# Reading a nanobody's interface with a UPF0102 protein

The target is UPF0102 protein GX125_07810 from a Bacteroidales bacterium, or possibly one domain of it. Its binding site spans a helix, a strand and neighboring loops. The binder is a 113-residue nanobody.

Target sequence: METARMKLGRLGEGAACEFLTQRGQTVIERNCRKGRLEIDIVTLDRNGVHFVEVKSRTAPVMAAPEENVTLCKQKKMAQAALRYLNTSKDERLKGDLEVNFDIVAVTFAGEKTLIDYFPNAFIPLYT

Starting nanobody: DVQLVESGGGLVQPGGSLRLSCAASESISSRTLLAWYRQGPGEQRELVAVIVGETIMLYADSVKGRFTISRDNAKNMVYLLMSNLRPEDTAVYYCNRYKQEPWGQGTQVTVSS

Every structure and binding outcome here is computed, and none is measured. Numbering runs sequentially along each chain, without an antibody scheme. Each candidate edits the parent sequence, the best nanobody so far, and its edits carry forward only if it improves on that parent.

## The binding loops and the target's strand

Do G53N and R97S bring about stronger predicted binding than the parent sequence has? No, it weakens greatly. Binder Gly53 only grazes target Ile123, whereas binder Arg97 forms a salt bridge with target Asp96. Serine cannot supply that charge, a plausible cost, but the candidate has no reliable pose to confirm it.

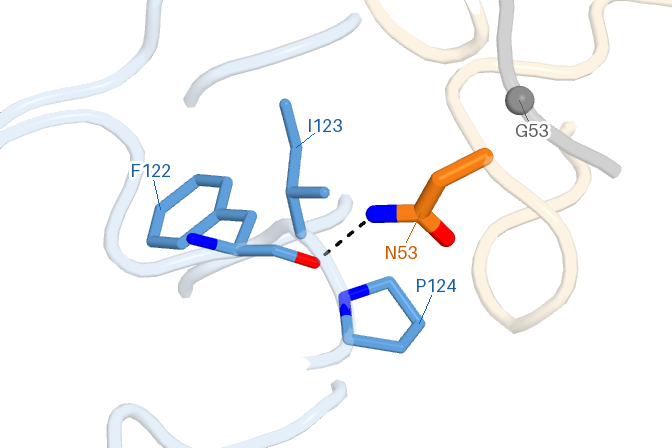
G53N beside target Phe122, Ile123 and Pro124, with the old side chain gray, the new one orange and target residues blue. Throughout, dashed lines are the polar contacts of just the one model drawn; the description keeps to bonds found in a majority of the models.

Which direction does predicted affinity move with R31D and V50P? Sharply downward. Binder Arg31 pairs with target Glu98, and binder Val50 rests against target Leu82. No dependable pose emerges after the edits. Aspartate may repel the glutamate, and proline may distort the binder's backbone.

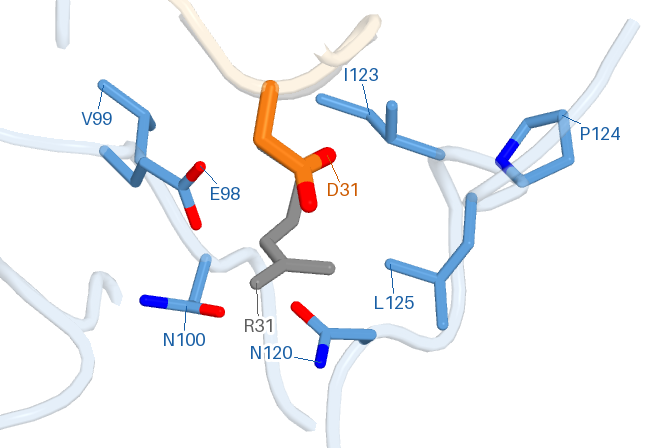
R31D laid onto the parent's pose, near target Glu98, Val99, Asn100 and Leu125.

Do S29N and S30Y strengthen or weaken the modelled complex? They weaken it. Binder Ser29 hydrogen-bonds to target Glu98, and binder Ser30 to the backbone of target Pro124. Larger side chains may fit these spots poorly, though the candidate's placement is too uncertain to tell.

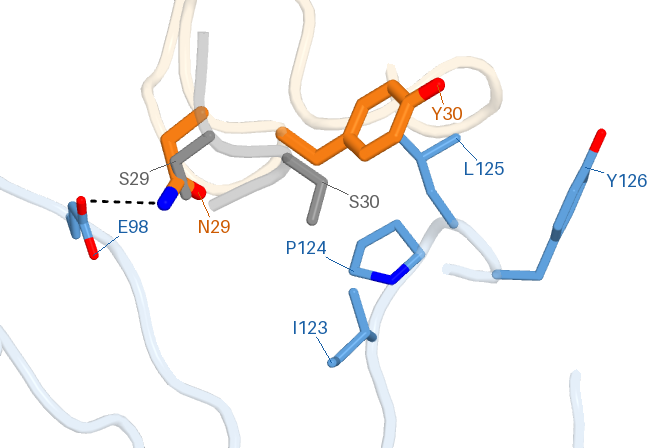
S30Y and S29N with target Glu98, Pro124 and Tyr126.

What would you expect if T32V and V52Q were applied to the binder? Expect stronger binding, and both edits carry forward. Binder Thr32 scarcely reaches target Glu98, while valine lies against both Glu98 and Asp96. Binder position 52 trades packing against target Ile123 for a hydrogen bond to the backbone of target Val99. Glutamine's long, polar side chain plausibly suits an exposed strand edge.

The pose also shifts: binder Thr55 meets target Ile123 and Leu125, and binder Ser30 loses its hydrogen bond. Neither edit can take the credit alone.

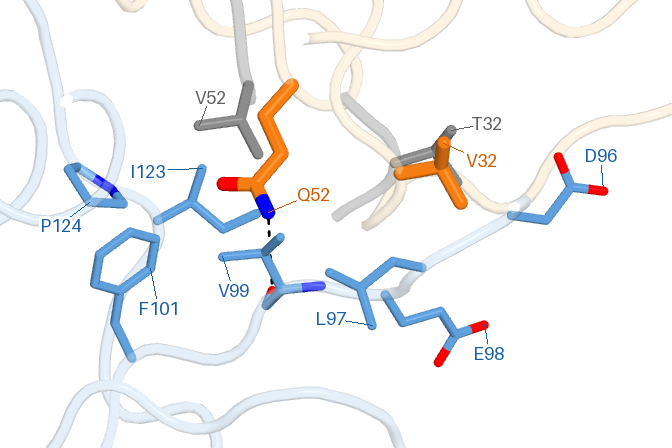
V52Q and T32V with target Asp96, Glu98, Val99 and Ile123.

A quick check on S29G and R31K: predicted gain, loss or wash? A large loss. Glycine gives up binder Ser29's hydrogen bond to target Glu98. Binder Lys31 keeps the backbone bond to target Val99 and adds a hydrogen bond to target Asn100, but loses arginine's salt bridge and its contact with target Asn120. Loosening two holds on Glu98 may explain the drop.

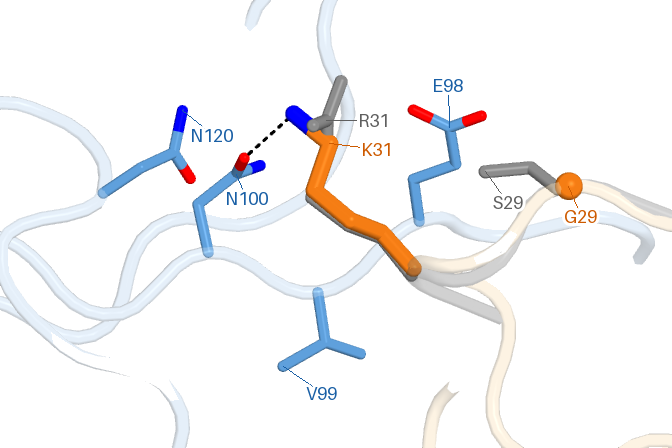
R31K and S29G with target Glu98, Val99, Asn100 and Asn120.

Do V32I and R97S weaken the computed interaction? Yes, they do. Binder Ile32 touches the same target residues as valine, while binder Ser97 offers target Asp96 a hydrogen bond in place of a salt bridge. Binder Gln100 also loses contact with target Lys94 and its bond to target Gly95. A looser grip on this loop is the likely cost.

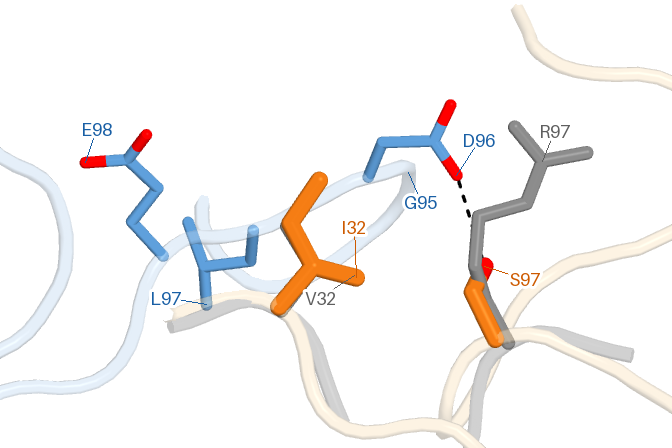
V32I and R97S with target Gly95, Asp96 and Glu98.

## The target's helix and C-terminal tail

Do I56L and L58T bring about stronger predicted binding? No, it becomes much weaker. Binder Ile56 pairs backbones with target Tyr126, and binder Leu58 sits against target Leu82 and Tyr126. Threonine offers less nonpolar surface, and leucine branches differently from isoleucine. Either could matter, but no trustworthy pose settles the question.

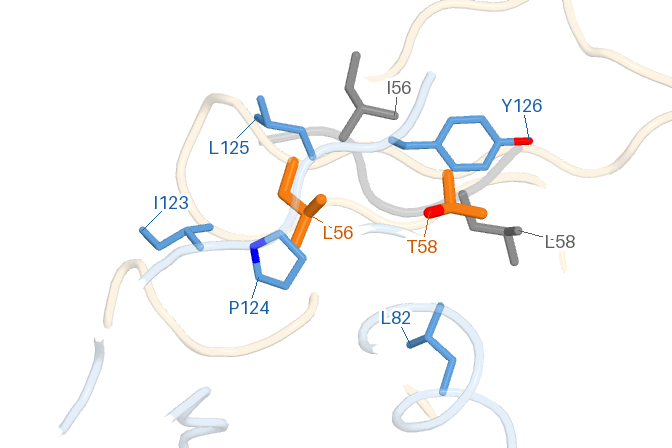
I56L and L58T laid onto the parent's pose, near target Leu82 and Tyr126.

Which way does predicted affinity move with R31Q and L58Y? It stays about level, so the parent sequence stands. The candidate adopts a different pose. Binder Gln31 lies against target Tyr126, giving up arginine's strand contacts, while binder Tyr58 spreads across target Leu82, Arg83 and Asn86. Added helix contact may offset what is lost on the strand.

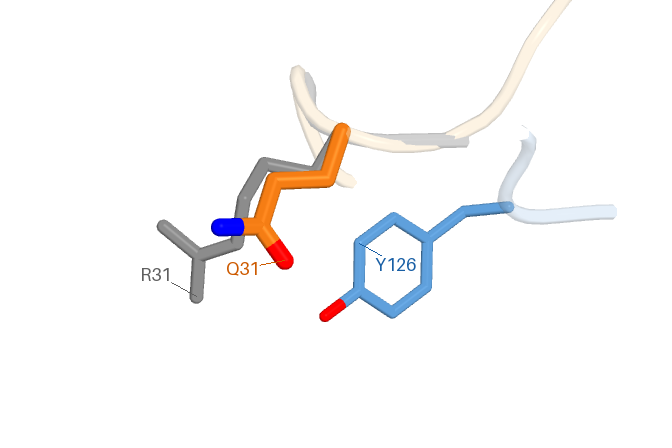
R31Q near target Tyr126, with the old binder laid onto the new pose.

Do L58M, Y98F and Q100G strengthen or weaken the modelled complex? They strengthen it, and all three join the parent sequence. Binder Met58 keeps contact with target Leu82 but leaves Tyr126. Binder Phe98 gives up tyrosine's hydrogen bond to the Leu82 backbone and covers target Leu82, Leu85 and Asn86, a partly nonpolar patch that should suit a plain aromatic ring.

Binder Gly100 sheds most of glutamine's loop contacts, yet binder Lys99 gains hydrogen bonds to the backbone of target Leu85 and Ser88. Glycine may let CDR3, the third binding loop, settle differently, though the edits' effects cannot be separated.

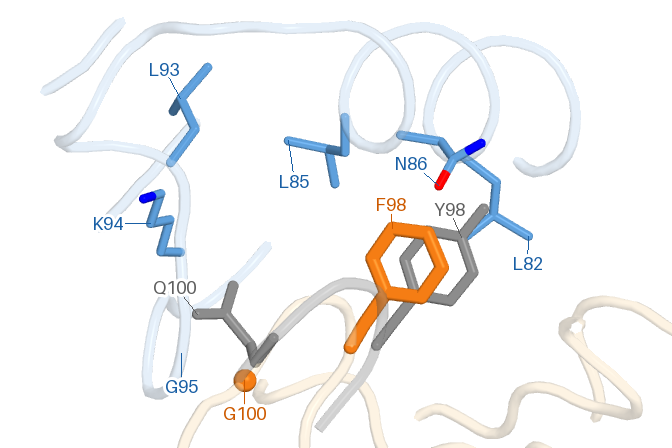
Y98F and Q100G with target Leu82, Leu85, Asn86, Lys94 and Gly95.

## Where helix, loop and strand meet

What would you expect from L33Y and E54I? Expect weaker binding. Binder Leu33 touches target Val99, and tyrosine extends that reach to target Leu82 and Leu85. However, binder Met57 loses its own contact with Leu82, and isoleucine drops binder Glu54's hydrogen bond to target Thr127. The ring's wider reach apparently fails to compensate, or itself crowds the interface.

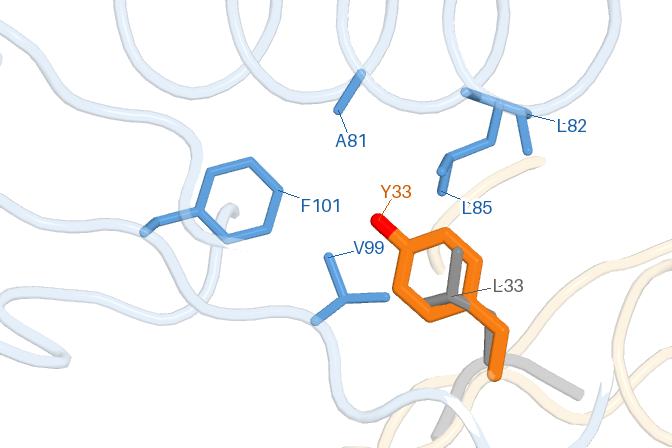
L33Y among target Leu82, Leu85, Val99 and Phe101.

Are S30D and L33V a predicted gain, loss or wash? A loss. Binder Ser30 only brushes target Tyr126, and aspartate finds no lasting partner. Binder Val33 still touches target Val99, as leucine does. These small contact changes do not explain the result.

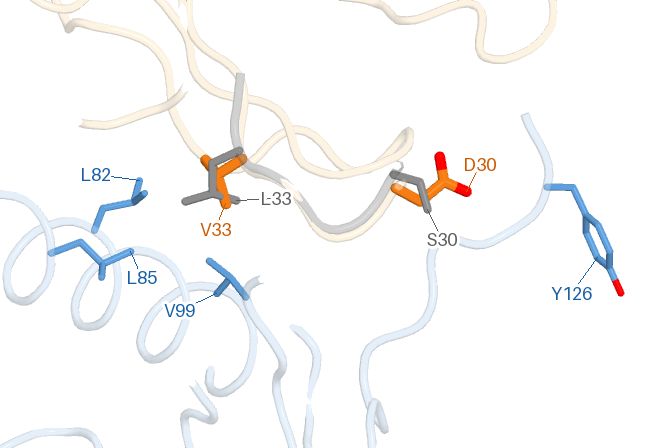
L33V and S30D with target Leu82, Leu85, Val99 and Tyr126.

Do R97P and K99R weaken the computed interaction? Yes, it loosens. Binder Pro97 touches target Asp96 but cannot form arginine's salt bridge. Binder Arg99 keeps lysine's hydrogen bonds to the target backbone while placing its positive charge near target Lys94. Lost attraction and added repulsion may both contribute.

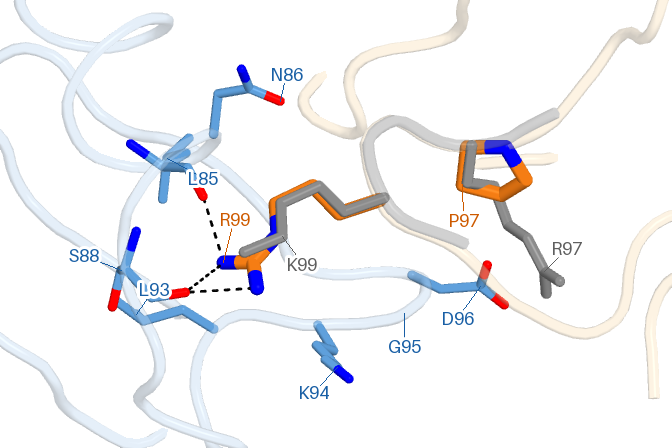
K99R and R97P with target Leu85, Ser88, Lys94 and Asp96.

Do E54D and K99F give stronger predicted binding than the parent sequence? No, it is far weaker. Binder Asp54, one carbon shorter than glutamate, no longer holds target Thr127. Binder Phe99 lies against target Leu85 and Asn86 but lacks lysine's bonds to the backbone of target Leu85 and Ser88. Helix ends expose carbonyl oxygens, which probably favor a positive hydrogen-bond donor over a ring.

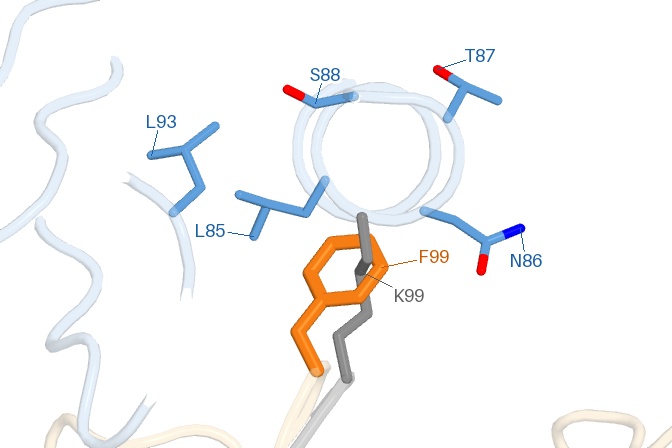
K99F beside target Leu85, Asn86 and Ser88.

Where does predicted affinity go with V32G and L33Y? Steeply downward. Glycine removes the binder side chain that meets target Asp96 and Glu98, while tyrosine adds bulk where binder Leu33 meets target Val99. A gap beside a crowded spot is plausible, but the candidate cannot be placed with confidence.

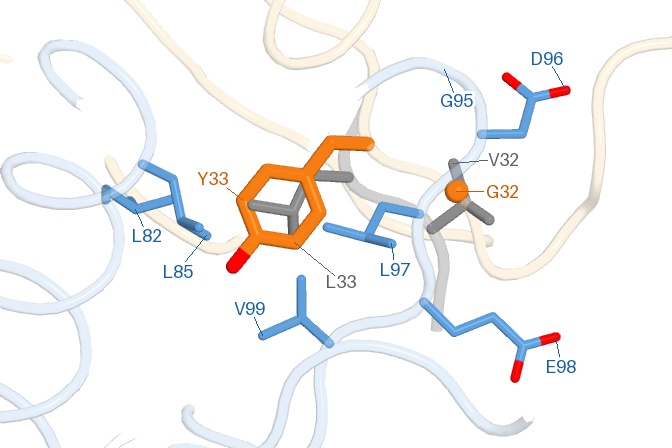
L33Y and V32G with target Leu82, Asp96, Glu98 and Val99.

Do S29Q and R97K strengthen or weaken the modelled complex? They weaken it. Binder Gln29 touches target Glu98 without serine's hydrogen bond. Binder Lys97 preserves the salt bridge to target Asp96 but loses arginine's contact with target Gly95. Side-chain shape may therefore matter even when polarity and charge are conserved.

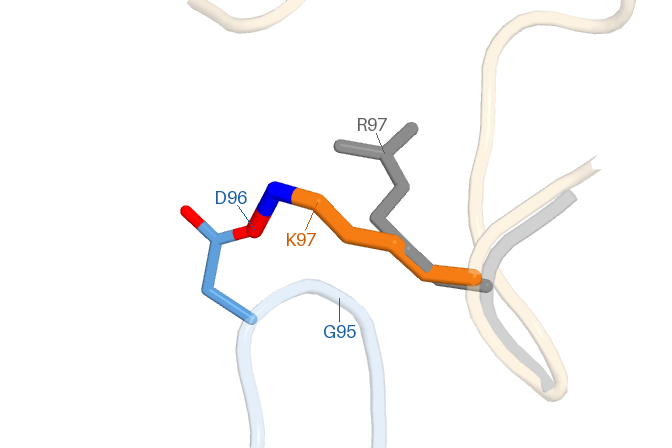
R97K beside target Gly95 and Asp96.

What should you expect if the binder receives S30A and R31S? Expect much weaker binding. Binder Ala30 loses only a faint touch on target Tyr126. Binder Ser31 retains contact with target Glu98 and the backbone bond to target Val99, but no longer reaches target Asn120. Arginine's length and charge probably help in this pose.

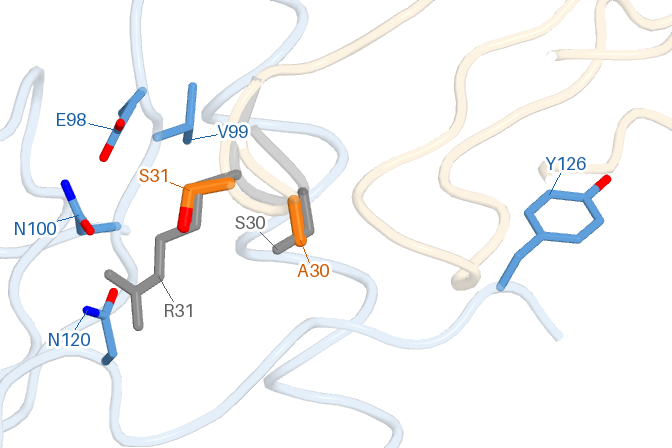
R31S and S30A with target Glu98, Val99, Asn120 and Tyr126.

## CDR2 and the helix face

A quick check on G53T and T55I: predicted gain, loss or wash? A gain, and both edits are kept. Binder position 53 has no lasting target contact before or after. Binder Thr55 only skims target Pro124 and Leu125, whereas Ile55 nestles against target Leu71 and Lys75, whose hydrocarbon portions should suit it.

Binder Leu33 and Ile56 also gain contact with target Leu82, and Ile56 with target Ala78, as binder Met57 withdraws from both. This repacking plausibly drives the gain, although Thr53 could help by shaping the loop.

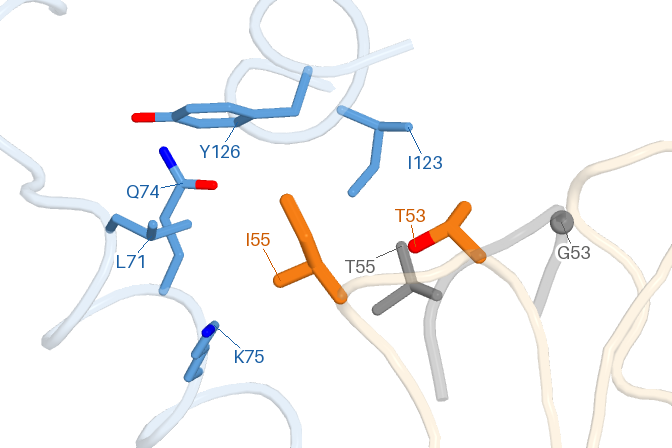
T55I and G53T near target Leu71, Gln74 and Lys75, with the old binder laid onto the new pose.

Do I55F and F98Y weaken the computed interaction? Yes, greatly. Binder Phe55 keeps target Leu71 but exchanges target Lys75 for Pro124. Binder Tyr98 hydrogen-bonds to target Asn86 but loses the backbone bond that Phe98 makes with target Gly95. Binder Ile56 and Met58 lose helix contacts too, suggesting that the added bulk disturbs the wider fit.

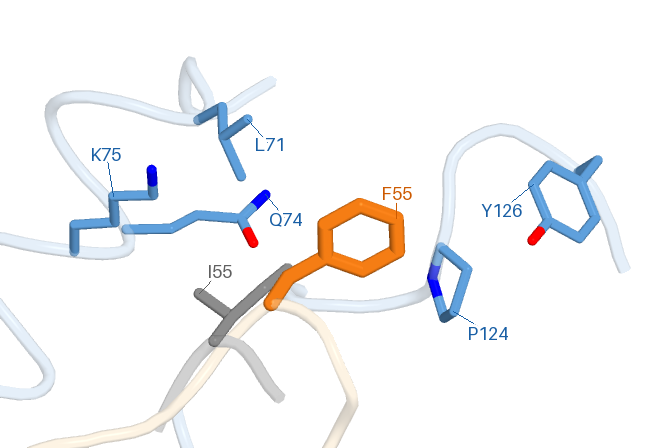
I55F with target Leu71, Lys75 and Pro124.

Do S29N and M58I bring about stronger predicted binding? No, it falls sharply. Binder Asn29 preserves serine's contacts with target Glu98. Binder Met58 spans target Leu82, Arg83 and Asn86, but isoleucine reaches only Leu82, and binder Leu33 and Ile55 lose their helix contacts as well. The shorter, branched residue at 58 is the likelier cause, though it is not tested alone.

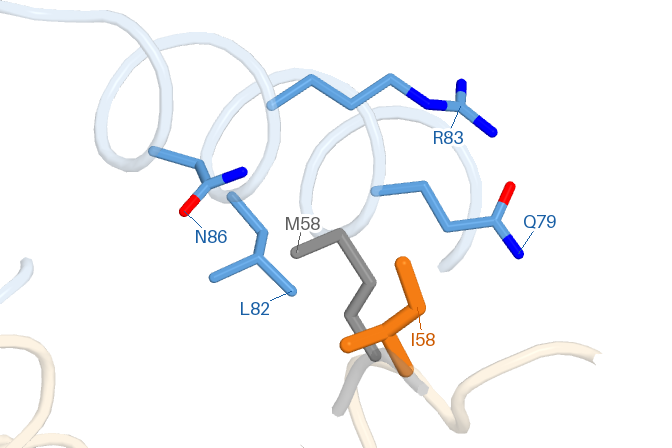
M58I with target Gln79, Leu82, Arg83 and Asn86.

## The whole interface

The best design carries T32V, V52Q, G53T, T55I, L58M, Y98F and Q100G. It is predicted to bind far better than the starting nanobody, and its interface is modelled with confidence.

Final nanobody: DVQLVESGGGLVQPGGSLRLSCAASESISSRVLLAWYRQGPGEQRELVAVIQTEIIMMYADSVKGRFTISRDNAKNMVYLLMSNLRPEDTAVYYCNRFKGEPWGQGTQVTVSS

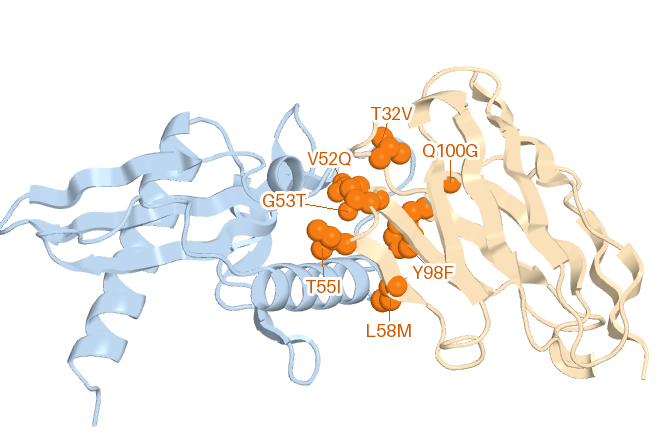
The final complex, with the target pale blue, the binder pale orange and side chains that differ from the start as orange spheres.

Because every candidate combines edits, preferences at single positions remain inferences.

Along the target's helix, from Leu71 to Asn86, the predictions favor well-fitted nonpolar side chains: binder Leu33, Ile55, Ile56, Met58 and Phe98. Candidates with aromatic rings at binder 33 or 55, or with threonine or isoleucine at 58, fare worse.

Around target Glu98 and Val99, they favor a small hydrogen-bonding serine at binder 29, a long arginine at 31, a compact valine at 32 and a glutamine at 52 that reaches the target backbone. The only candidate to replace Arg31 without a predicted loss also carries Tyr58 and binds in a different modelled pose.

At the target's connecting loop and helix end, they favor binder Arg97 against target Asp96 and binder Lys99 donating hydrogen bonds to the target backbone, with glycine beside it at 100. They argue against giving up that salt bridge, replacing the lysine with a ring, or substituting an arginine whose charge sits close to target Lys94.